The target was a large polyvalent protein associated domain-containing protein from Clostridia, and the sequence used may be one domain of it. The binder was a small helical protein. Every statement about structure or binding in these notes comes from computation; nothing was measured.

The target chain read: MKIKIYQISTEKDKRNLLFMGFEFTQRHGGVDPTEYELVFEGEVEAKHLETVYYIFNTSSEMPAGYRGRSLSVSDVVVTEDGAFFCDSFGFTKLLEEFNVREGV

The starting binder read: SSKEAFKEAKKIFEKMRKNGTSEEEAYEVLVSIEDPKAKLFLKILLYAYSQSPKMADELIEYLSKSDFSSPKDVLQAFSDFYRDYRKRLLLQ

Structure prediction before any mutation:
């Protein structure tokens, strides 16, 4: 499956939502793509998002080109099917467009 | 220094844990911290605790044995710890 992984930048986390779940984030203004940075873009051998979580949280080495921390709560995984928020108990599909502008 | 920031964050975290602080109360305390390094450490400790109390205990021990020159090094160390911890759970 082809994916992009985005993580909240510690320098852009003005609302202190890094590592917060989806419900908490929604109560505090919702997911804001401007707080995120791209940490991985590539293809992984996975059919389900749970497998993606496993790969990026149990591997001795991160897949080639990975530039971030372990896939964690508050991260966003973008697939052909949409953008998915990594929640405390799985993934929540985002209903709004998730577009991170490069260079901001 | 990072050692001072960690000691401060640990002190705040242990008080929260002892008092049974709610998620919203913990967030209010986190927001009030002015030192960016102490704030980062507290974010990491709170996240580990949200996964399990045992993970937080082990993370404190792991971080107390290290010295960090930058926030990037702290996040990398946490990432390495988290992957190791998750791998150990899979042996169950």

The site on the target combined two helical stretches, Phe24 to His28 and Tyr53 to Thr58, with the loops around them, Thr10 to Met20 and Ser59 to Val73. It was a mixed surface. Phe19, Met20 and Phe24 offered greasy contact, Arg27 and Arg69 carried positive charge, Glu11 and Asp13 carried negative charge, and exposed loop backbone offered hydrogen bonds. The binder met it with its second, third and fifth helices. At the start, its Tyr27 and Tyr47 each combined ring contact with a hydrogen bond to target backbone, Glu23 and Glu24 paired with target Arg27, and Lys43 paired with target Asp13.

Each step below was compared with the best design so far, called the reference. An edit such as Y27E means that binder Tyr27 became Glu.

The first step was the substitution Y27E, on the binder's second helix. In the Y27E variant, the binder's hold on the target was predicted to be much weaker. Tyr27 had lain against target Asn16, Phe24 and His28, with a hydrogen bond to the backbone of Arg15. The model did not settle on a position for Glu27, so no replacement contacts could be read. The likely reason is the loss of an aromatic ring that suited Phe24 and its neighbors. The reference stayed as it was.

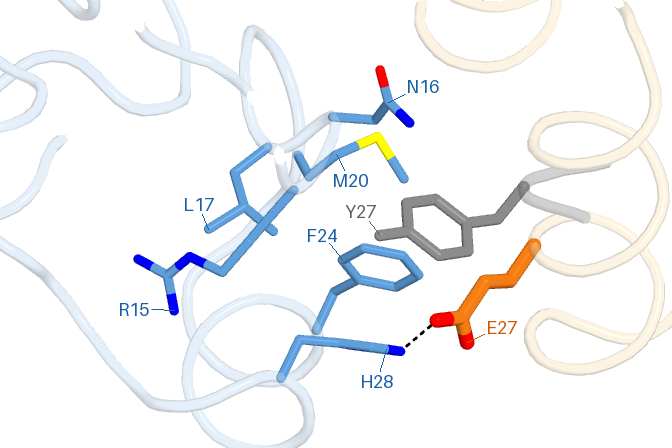
Close-up of Y27E, with the old side chain in gray, the new one in orange, and target residues including Arg15, Asn16, Phe24 and His28 in blue. Each close-up shows one of several predicted models, with close polar atoms joined by dashes; the discussion ignores those that don't recur across predictions.

The next step was K43Q, on the third helix. K43Q within the binding region of the binder was predicted to favor binding to the target. Lys43 had formed a salt bridge with target Asp13, a hydrogen bond with Asn16, and contacts with Asn16 and Leu18. Gln43 kept only the contact with Leu18. Elsewhere, binder Glu24 gained a hydrogen bond to target His28, and Lys39 came to rest on Asn16. The contacts at position 43 do not explain the gain, since the new residue made fewer of them. K43Q was carried forward into the reference.

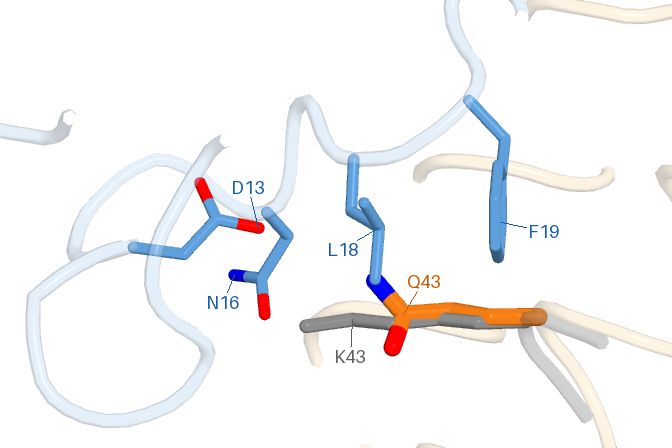
Close-up of K43Q beside target Asp13, Asn16, Leu18 and Phe19.

Two substitutions were then made together: Y47H on the third helix and P71N on the fifth. The outcome of Y47H with P71N for engagement of the target was a predicted loss. Tyr47 had touched target Phe19, Ser72 and Val73 and hydrogen-bonded to the backbone of Val73. His47 held on to Phe19 alone. Position 71 had no steady target contact before or after. The lost contacts at 47 offer a plausible reason, although the pair was not separated. Contacts from binder Ile44 to Phe19 and from Lys87 to Thr58 and Ser60 also disappeared, while Tyr27 gained one with Met20. Neither substitution was kept.

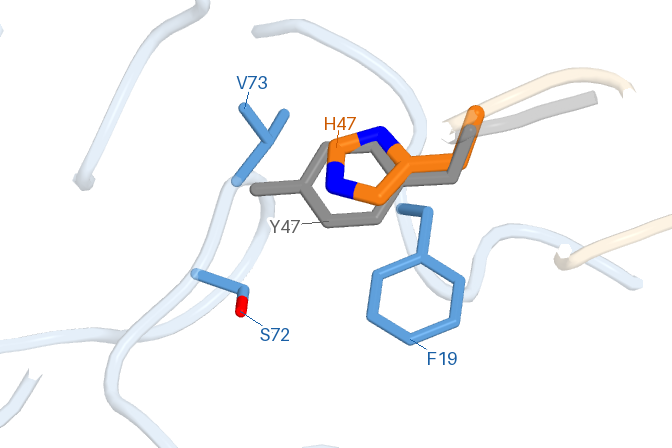
Close-up of Y47H, with target Phe19, Ser72 and Val73 drawn.

Position 43 was revisited with Q43I. In the Q43I variant, the binder's hold on the target was predicted to be weaker. Gln43 had rested on target Leu18; Ile43 rested on both Leu18 and Phe19. Leu75 also gained contact with Thr10, but binder Ile44 lost Phe19 and Lys87 lost Thr58. A greasier side chain with more contact of its own was therefore no help here. The losses elsewhere may have mattered, but the contacts do not settle it. Gln43 stayed in the reference.

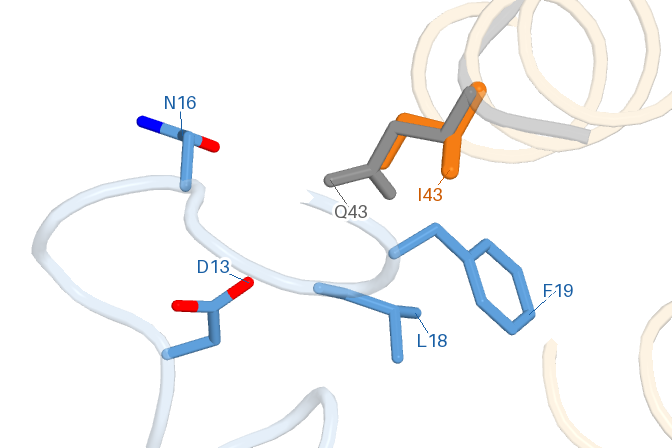
Close-up of Q43I beside target Asp13, Asn16, Leu18 and Phe19.

The following step was E24K, on the second helix. E24K within the binding region of the binder was predicted to have a neutral influence on binding to the target. Glu24 had touched target Phe24, formed a salt bridge with Arg27 and hydrogen-bonded to His28. Lys24, carrying the same charge as Arg27, kept no steady contact with the target. That so much could vanish with so little predicted effect suggests that Glu24's contacts contributed little on balance. The reference kept Glu24.

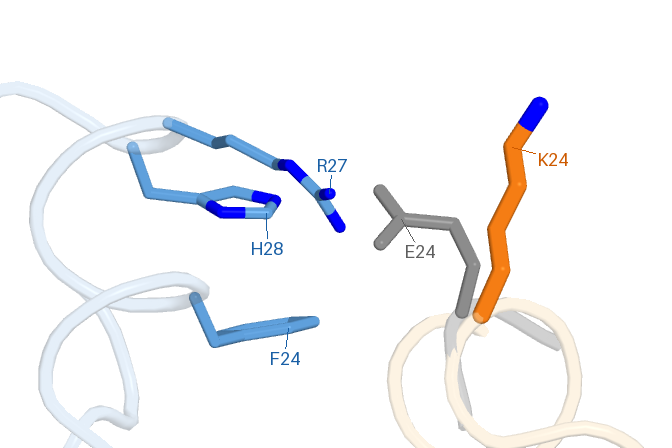
Close-up of E24K, with target Phe24, Arg27 and His28 drawn.

The neighboring position was tested with E23L. The outcome of E23L for engagement of the target was, by prediction, no real change. Glu23 had touched target Met20 and Phe24 and formed a salt bridge with Arg27. Leu23 kept both greasy neighbors and gave up the salt bridge. Leucine's own greasy character may have compensated for the missing charge pair. The reference kept Glu23.

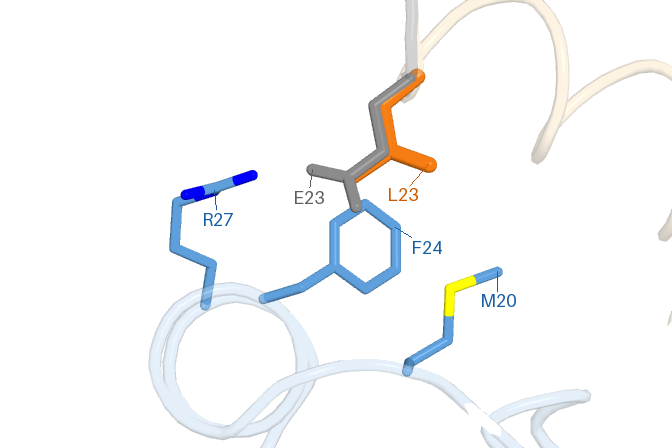
Close-up of E23L, with target Met20, Phe24 and Arg27 drawn.

Next came L30I, also on the second helix. In the L30I variant, the binder's hold on the target was predicted to be stronger. Leu30 had made only glancing contact with target Asn16, whereas Ile30 rested against it properly. Binder Tyr27, nearby on the same helix, also gained contact with Arg15. The two side chains are equally greasy and similar in size, so the difference probably lay in shape, with the branched isoleucine filling the space beside Asn16 better. L30I was carried forward.

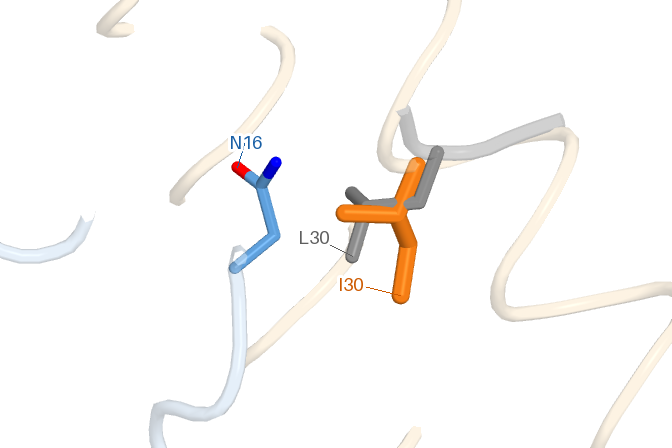
Close-up of L30I beside target Asn16.

Another pair followed: I44V on the third helix and R86N on the fifth. I44V with R86N within the binding region of the binder was predicted to favor binding to the target. Val44, slightly smaller than Ile44, kept the contact with target Phe19. Arg86 had only brushed Tyr53, Asn57 and Thr58; the shorter Asn86 formed a hydrogen bond to the backbone of Asn57. Binder Gln43 also gained contact with Phe19. The new hydrogen bond may have helped, but the step did not show which substitution mattered. Both were carried forward.

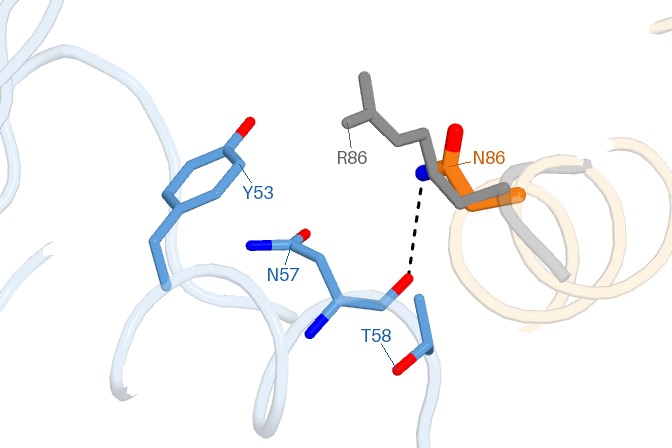
Close-up of R86N, with target Tyr53, Asn57 and Thr58 drawn.

The next substitution was Q76H, on the fifth helix. The outcome of Q76H for engagement of the target was predicted to be no real change. Neither Gln76 nor His76 had a steady contact with the target, and no other contact shifted. With the side chain off the interface, a flat result was unsurprising. Gln76 stayed.

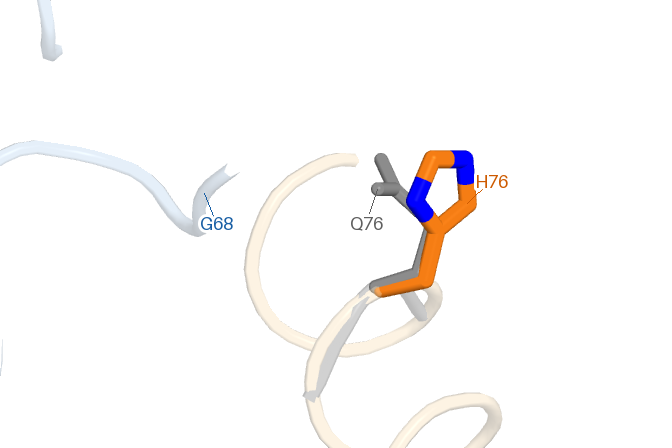
Close-up of Q76H, with target Gly68 drawn.

Two substitutions on the fifth helix were then combined: P71K and Y82K. In the variant carrying P71K and Y82K, the binder's hold on the target was predicted to be stronger. Pro71 had no steady contact, but Lys71 touched target Thr10, hydrogen-bonded to its backbone and formed a salt bridge with Glu11. Tyr82 had hydrogen-bonded to Tyr53 and rested on Asn57. Lys82 instead formed hydrogen bonds with Asn57, Ser70 and Ser72 and with the backbone of Leu71. Two positive side chains meeting acidic and polar loop residues offer a likely reason, though the step did not divide the gain between them. Both lysines were carried forward.

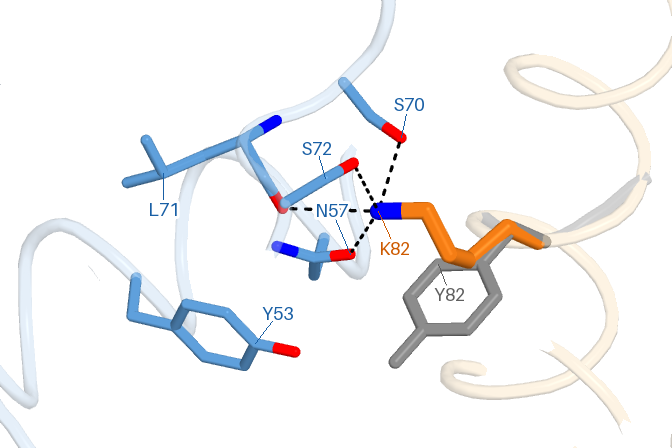
Close-up of Y82K, with target Tyr53, Asn57, Ser70, Leu71 and Ser72 drawn.

The next step was L75Y, on the fifth helix. L75Y within the binding region of the binder was predicted to disfavor binding to the target strongly. Leu75 had only grazed target Thr10, Phe19 and Arg69. Tyr75 made firmer contact with Thr10, Leu18 and Arg69, while binder Arg83 lost a hydrogen bond to the backbone of Ser60. More contact at the position thus came with a much poorer prediction. The spot may suit a compact, wholly greasy side chain better than a larger one with a polar group. Leu75 stayed.

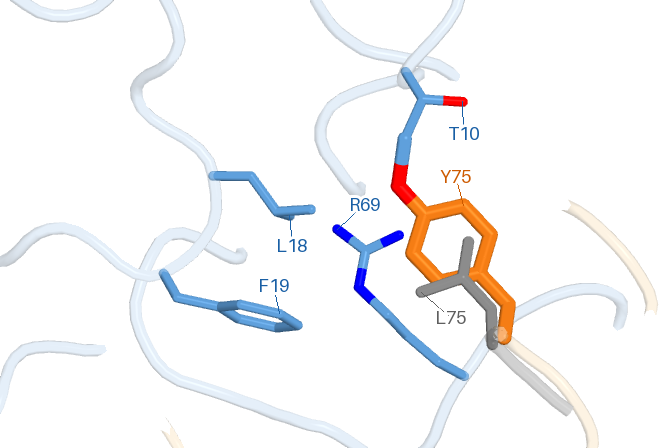
Close-up of L75Y, with target Thr10, Leu18, Phe19 and Arg69 drawn.

Position 75 was tried again in a pair, E23D with L75N. The outcome of E23D with L75N for engagement of the target was a large predicted loss. Asp23 kept target Phe24 but lost Met20 and the salt bridge with Arg27. Asn75 gained a hydrogen bond to Arg69 and rested on it. Binder Lys71 lost all its contacts with Thr10 and Glu11, despite small gains by Tyr27, Leu40 and Lys82. Aspartate's shorter reach and the loss of a greasy residue at 75 could both have contributed, and the step did not separate them. The reference was unchanged.

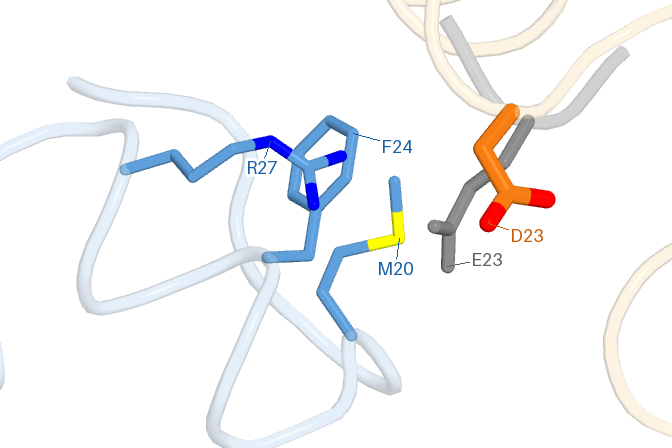
Close-up of E23D, with target Met20, Phe24 and Arg27 drawn.

Then E24V and Q43H were introduced together. In the variant carrying E24V and Q43H, the binder's hold on the target was predicted to be much weaker. Val24 lost every steady contact Glu24 had made with target Phe24, Arg27 and His28. His43 kept Leu18 and Phe19 and added a hydrogen bond to the backbone of Leu18. Binder Lys71 lost its packing on Thr10, and Arg83 lost a backbone hydrogen bond at Ser60. Since Lys24 had been tolerated without contacts, those lost at 24 do not by themselves account for the size of the drop. Neither substitution was kept.

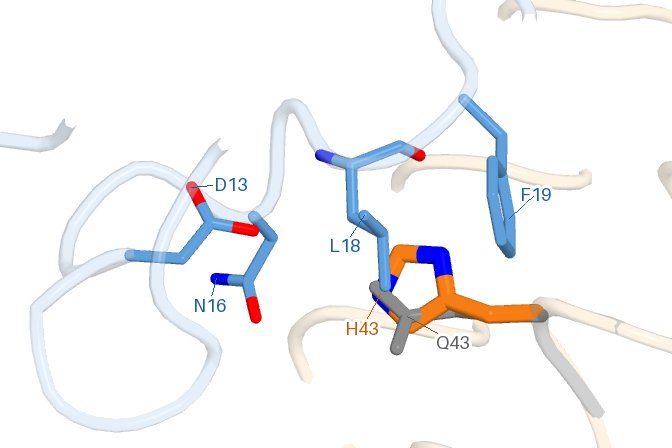
Close-up of Q43H beside target Asp13, Asn16, Leu18 and Phe19.

The second helix was next changed at two positions, E23L and Y27W. E23L with Y27W within the binding region of the binder was predicted to have a neutral influence on binding to the target. Leu23 again kept target Met20 and Phe24 without the salt bridge to Arg27. Trp27 kept Tyr27's contacts, added Met20, and hydrogen-bonded to the backbone of both Arg15 and Asn16. An aromatic side chain at 27 probably preserved what mattered there. The reference kept Glu23 and Tyr27.

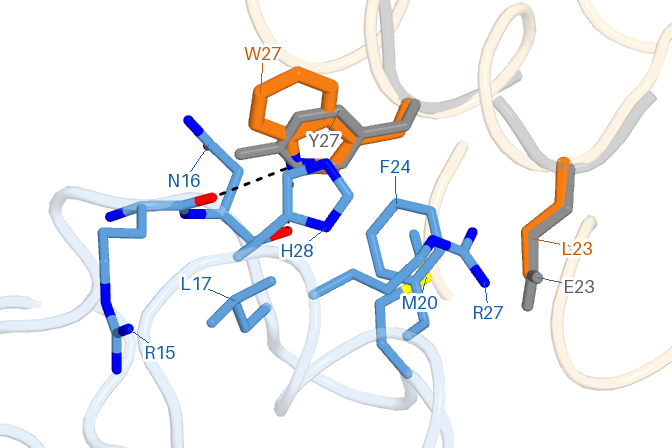
Close-up of Y27W and E23L, with target Arg15, Asn16, Met20, Phe24 and Arg27 among the residues drawn.

The next pair was K71L and Q76N, on the fifth helix. The outcome of K71L with Q76N for engagement of the target was predicted to be no real change. Leu71 only brushed target Thr10, giving up the hydrogen bond to its backbone and the salt bridge with Glu11. Position 76 remained without steady contact. The flat result suggests that Lys71's visible contacts were worth little overall, unless Asn76 offset their loss. Lys71 and Gln76 stayed.

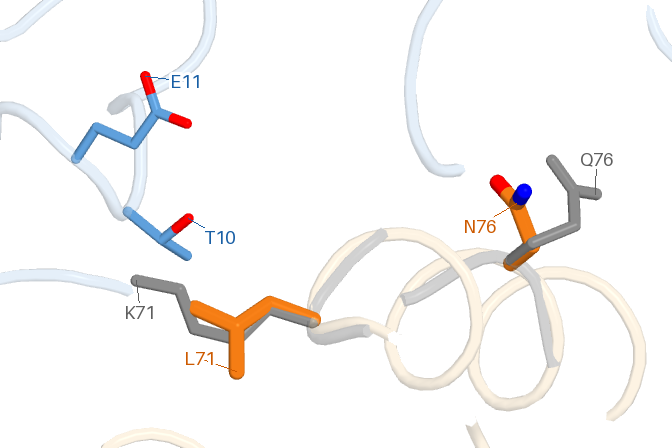
Close-up of K71L and Q76N, with target Thr10 and Glu11 drawn.

K82L then tested the other lysine alone. In the K82L variant, the binder's hold on the target was predicted to be weaker. Lys82 had hydrogen-bonded to target Asn57, Ser70 and Ser72 and to the backbone of Leu71; Leu82 merely rested on Ser70. Binder Ser79 gained hydrogen bonds to Ser70, but Lys71 and Arg83 lost some packing. Leucine cannot hydrogen-bond through its side chain, a likely handicap beside these polar residues. Lys82 stayed.

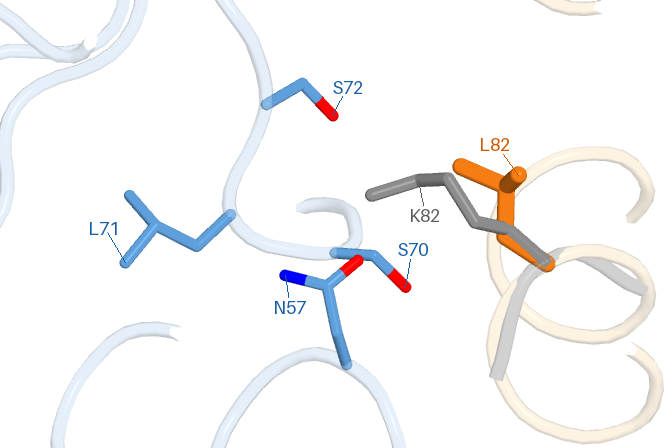
Close-up of K82L, with target Asn57, Ser70, Leu71 and Ser72 drawn.

The last step paired Y47F on the third helix with N86D on the fifth. Y47F with N86D within the binding region of the binder was predicted to disfavor binding to the target strongly. Phe47 still touched target Phe19, Ser72 and Val73 but lost the hydrogen bond to the backbone of Val73. Asp86, like Asn86 in the reference, made only glancing contacts. Gln43 lost Leu18 and Phe19, and Lys71 lost its packing on Thr10. The missing hydroxyl at 47 is a plausible contributor, but the pair leaves its share unknown. Neither substitution was kept.

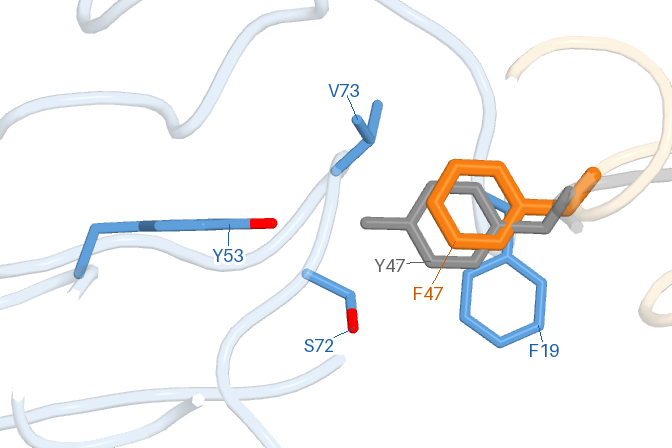
Close-up of Y47F, with target Phe19, Tyr53, Ser72 and Val73 drawn.

The overall best was therefore the reference carrying K43Q, L30I, I44V, R86N, P71K and Y82K. It was predicted to bind far better than the starting design, with a confidently modelled interface.

The final binder read: SSKEAFKEAKKIFEKMRKNGTSEEEAYEVIVSIEDPKAKLFLQVLLYAYSQSPKMADELIEYLSKSDFSSKKDVLQAFSDFKRDYNKRLLLQ

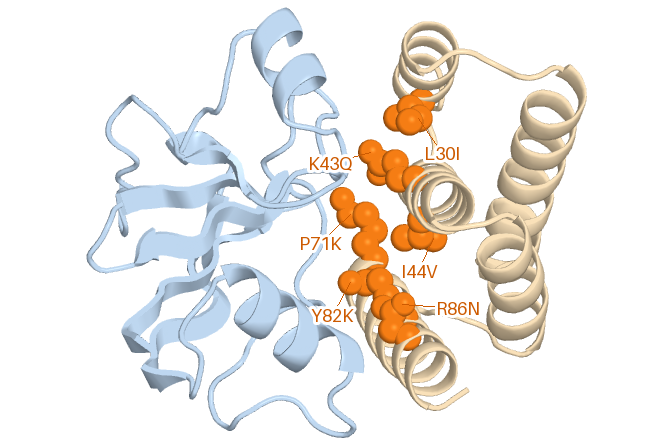
The whole final complex, with the target in pale blue, the binder in pale orange, and the side chains that differ from the start as orange spheres.

Taken together, the predictions favored a binder that gave this target aromatic rings with hydrogen-bonding ability, compact greasy contacts and well-placed polar groups. Position 27 favored an aromatic residue against target Asn16, Phe24 and His28: tyrosine served, tryptophan was tolerated alongside E23L, and glutamate was strongly disfavored. Position 47 appeared to need tyrosine, whose ring met Phe19, Ser72 and Val73 while its side chain bonded to the backbone of Val73. Both replacements lost that bond and did worse, though each came with a second substitution.

Position 82 favored lysine over leucine beside Asn57 and the loop from Ser70 to Ser72. Its advantage over tyrosine was seen only together with P71K. Lys71 itself looked optional. Position 43 favored glutamine over lysine or isoleucine, for reasons the contacts did not reveal; histidine there was tested only with E24V. Isoleucine at 30 was favored beside Asn16, while Val44 and Asn86 were supported only as a pair.

Leucine at 75 was best left alone, since tyrosine was strongly disfavored and asparagine, paired with E23D, fared no better. At 23, leucine could replace glutamate if contact with Met20 and Phe24 was kept. At 24, even a lysine without steady contacts was tolerated, so the salt bridges to Arg27 did not seem decisive. Binder Phe78, Ser79, Arg83, Lys87 and Leu90 also lined the final interface, but they were never varied, and their importance remained open.

The main thing to avoid was judging a substitution by its own contacts alone. Q43I and L75Y both touched more of the target and were predicted to bind less well, while K43Q touched less and was predicted to bind better.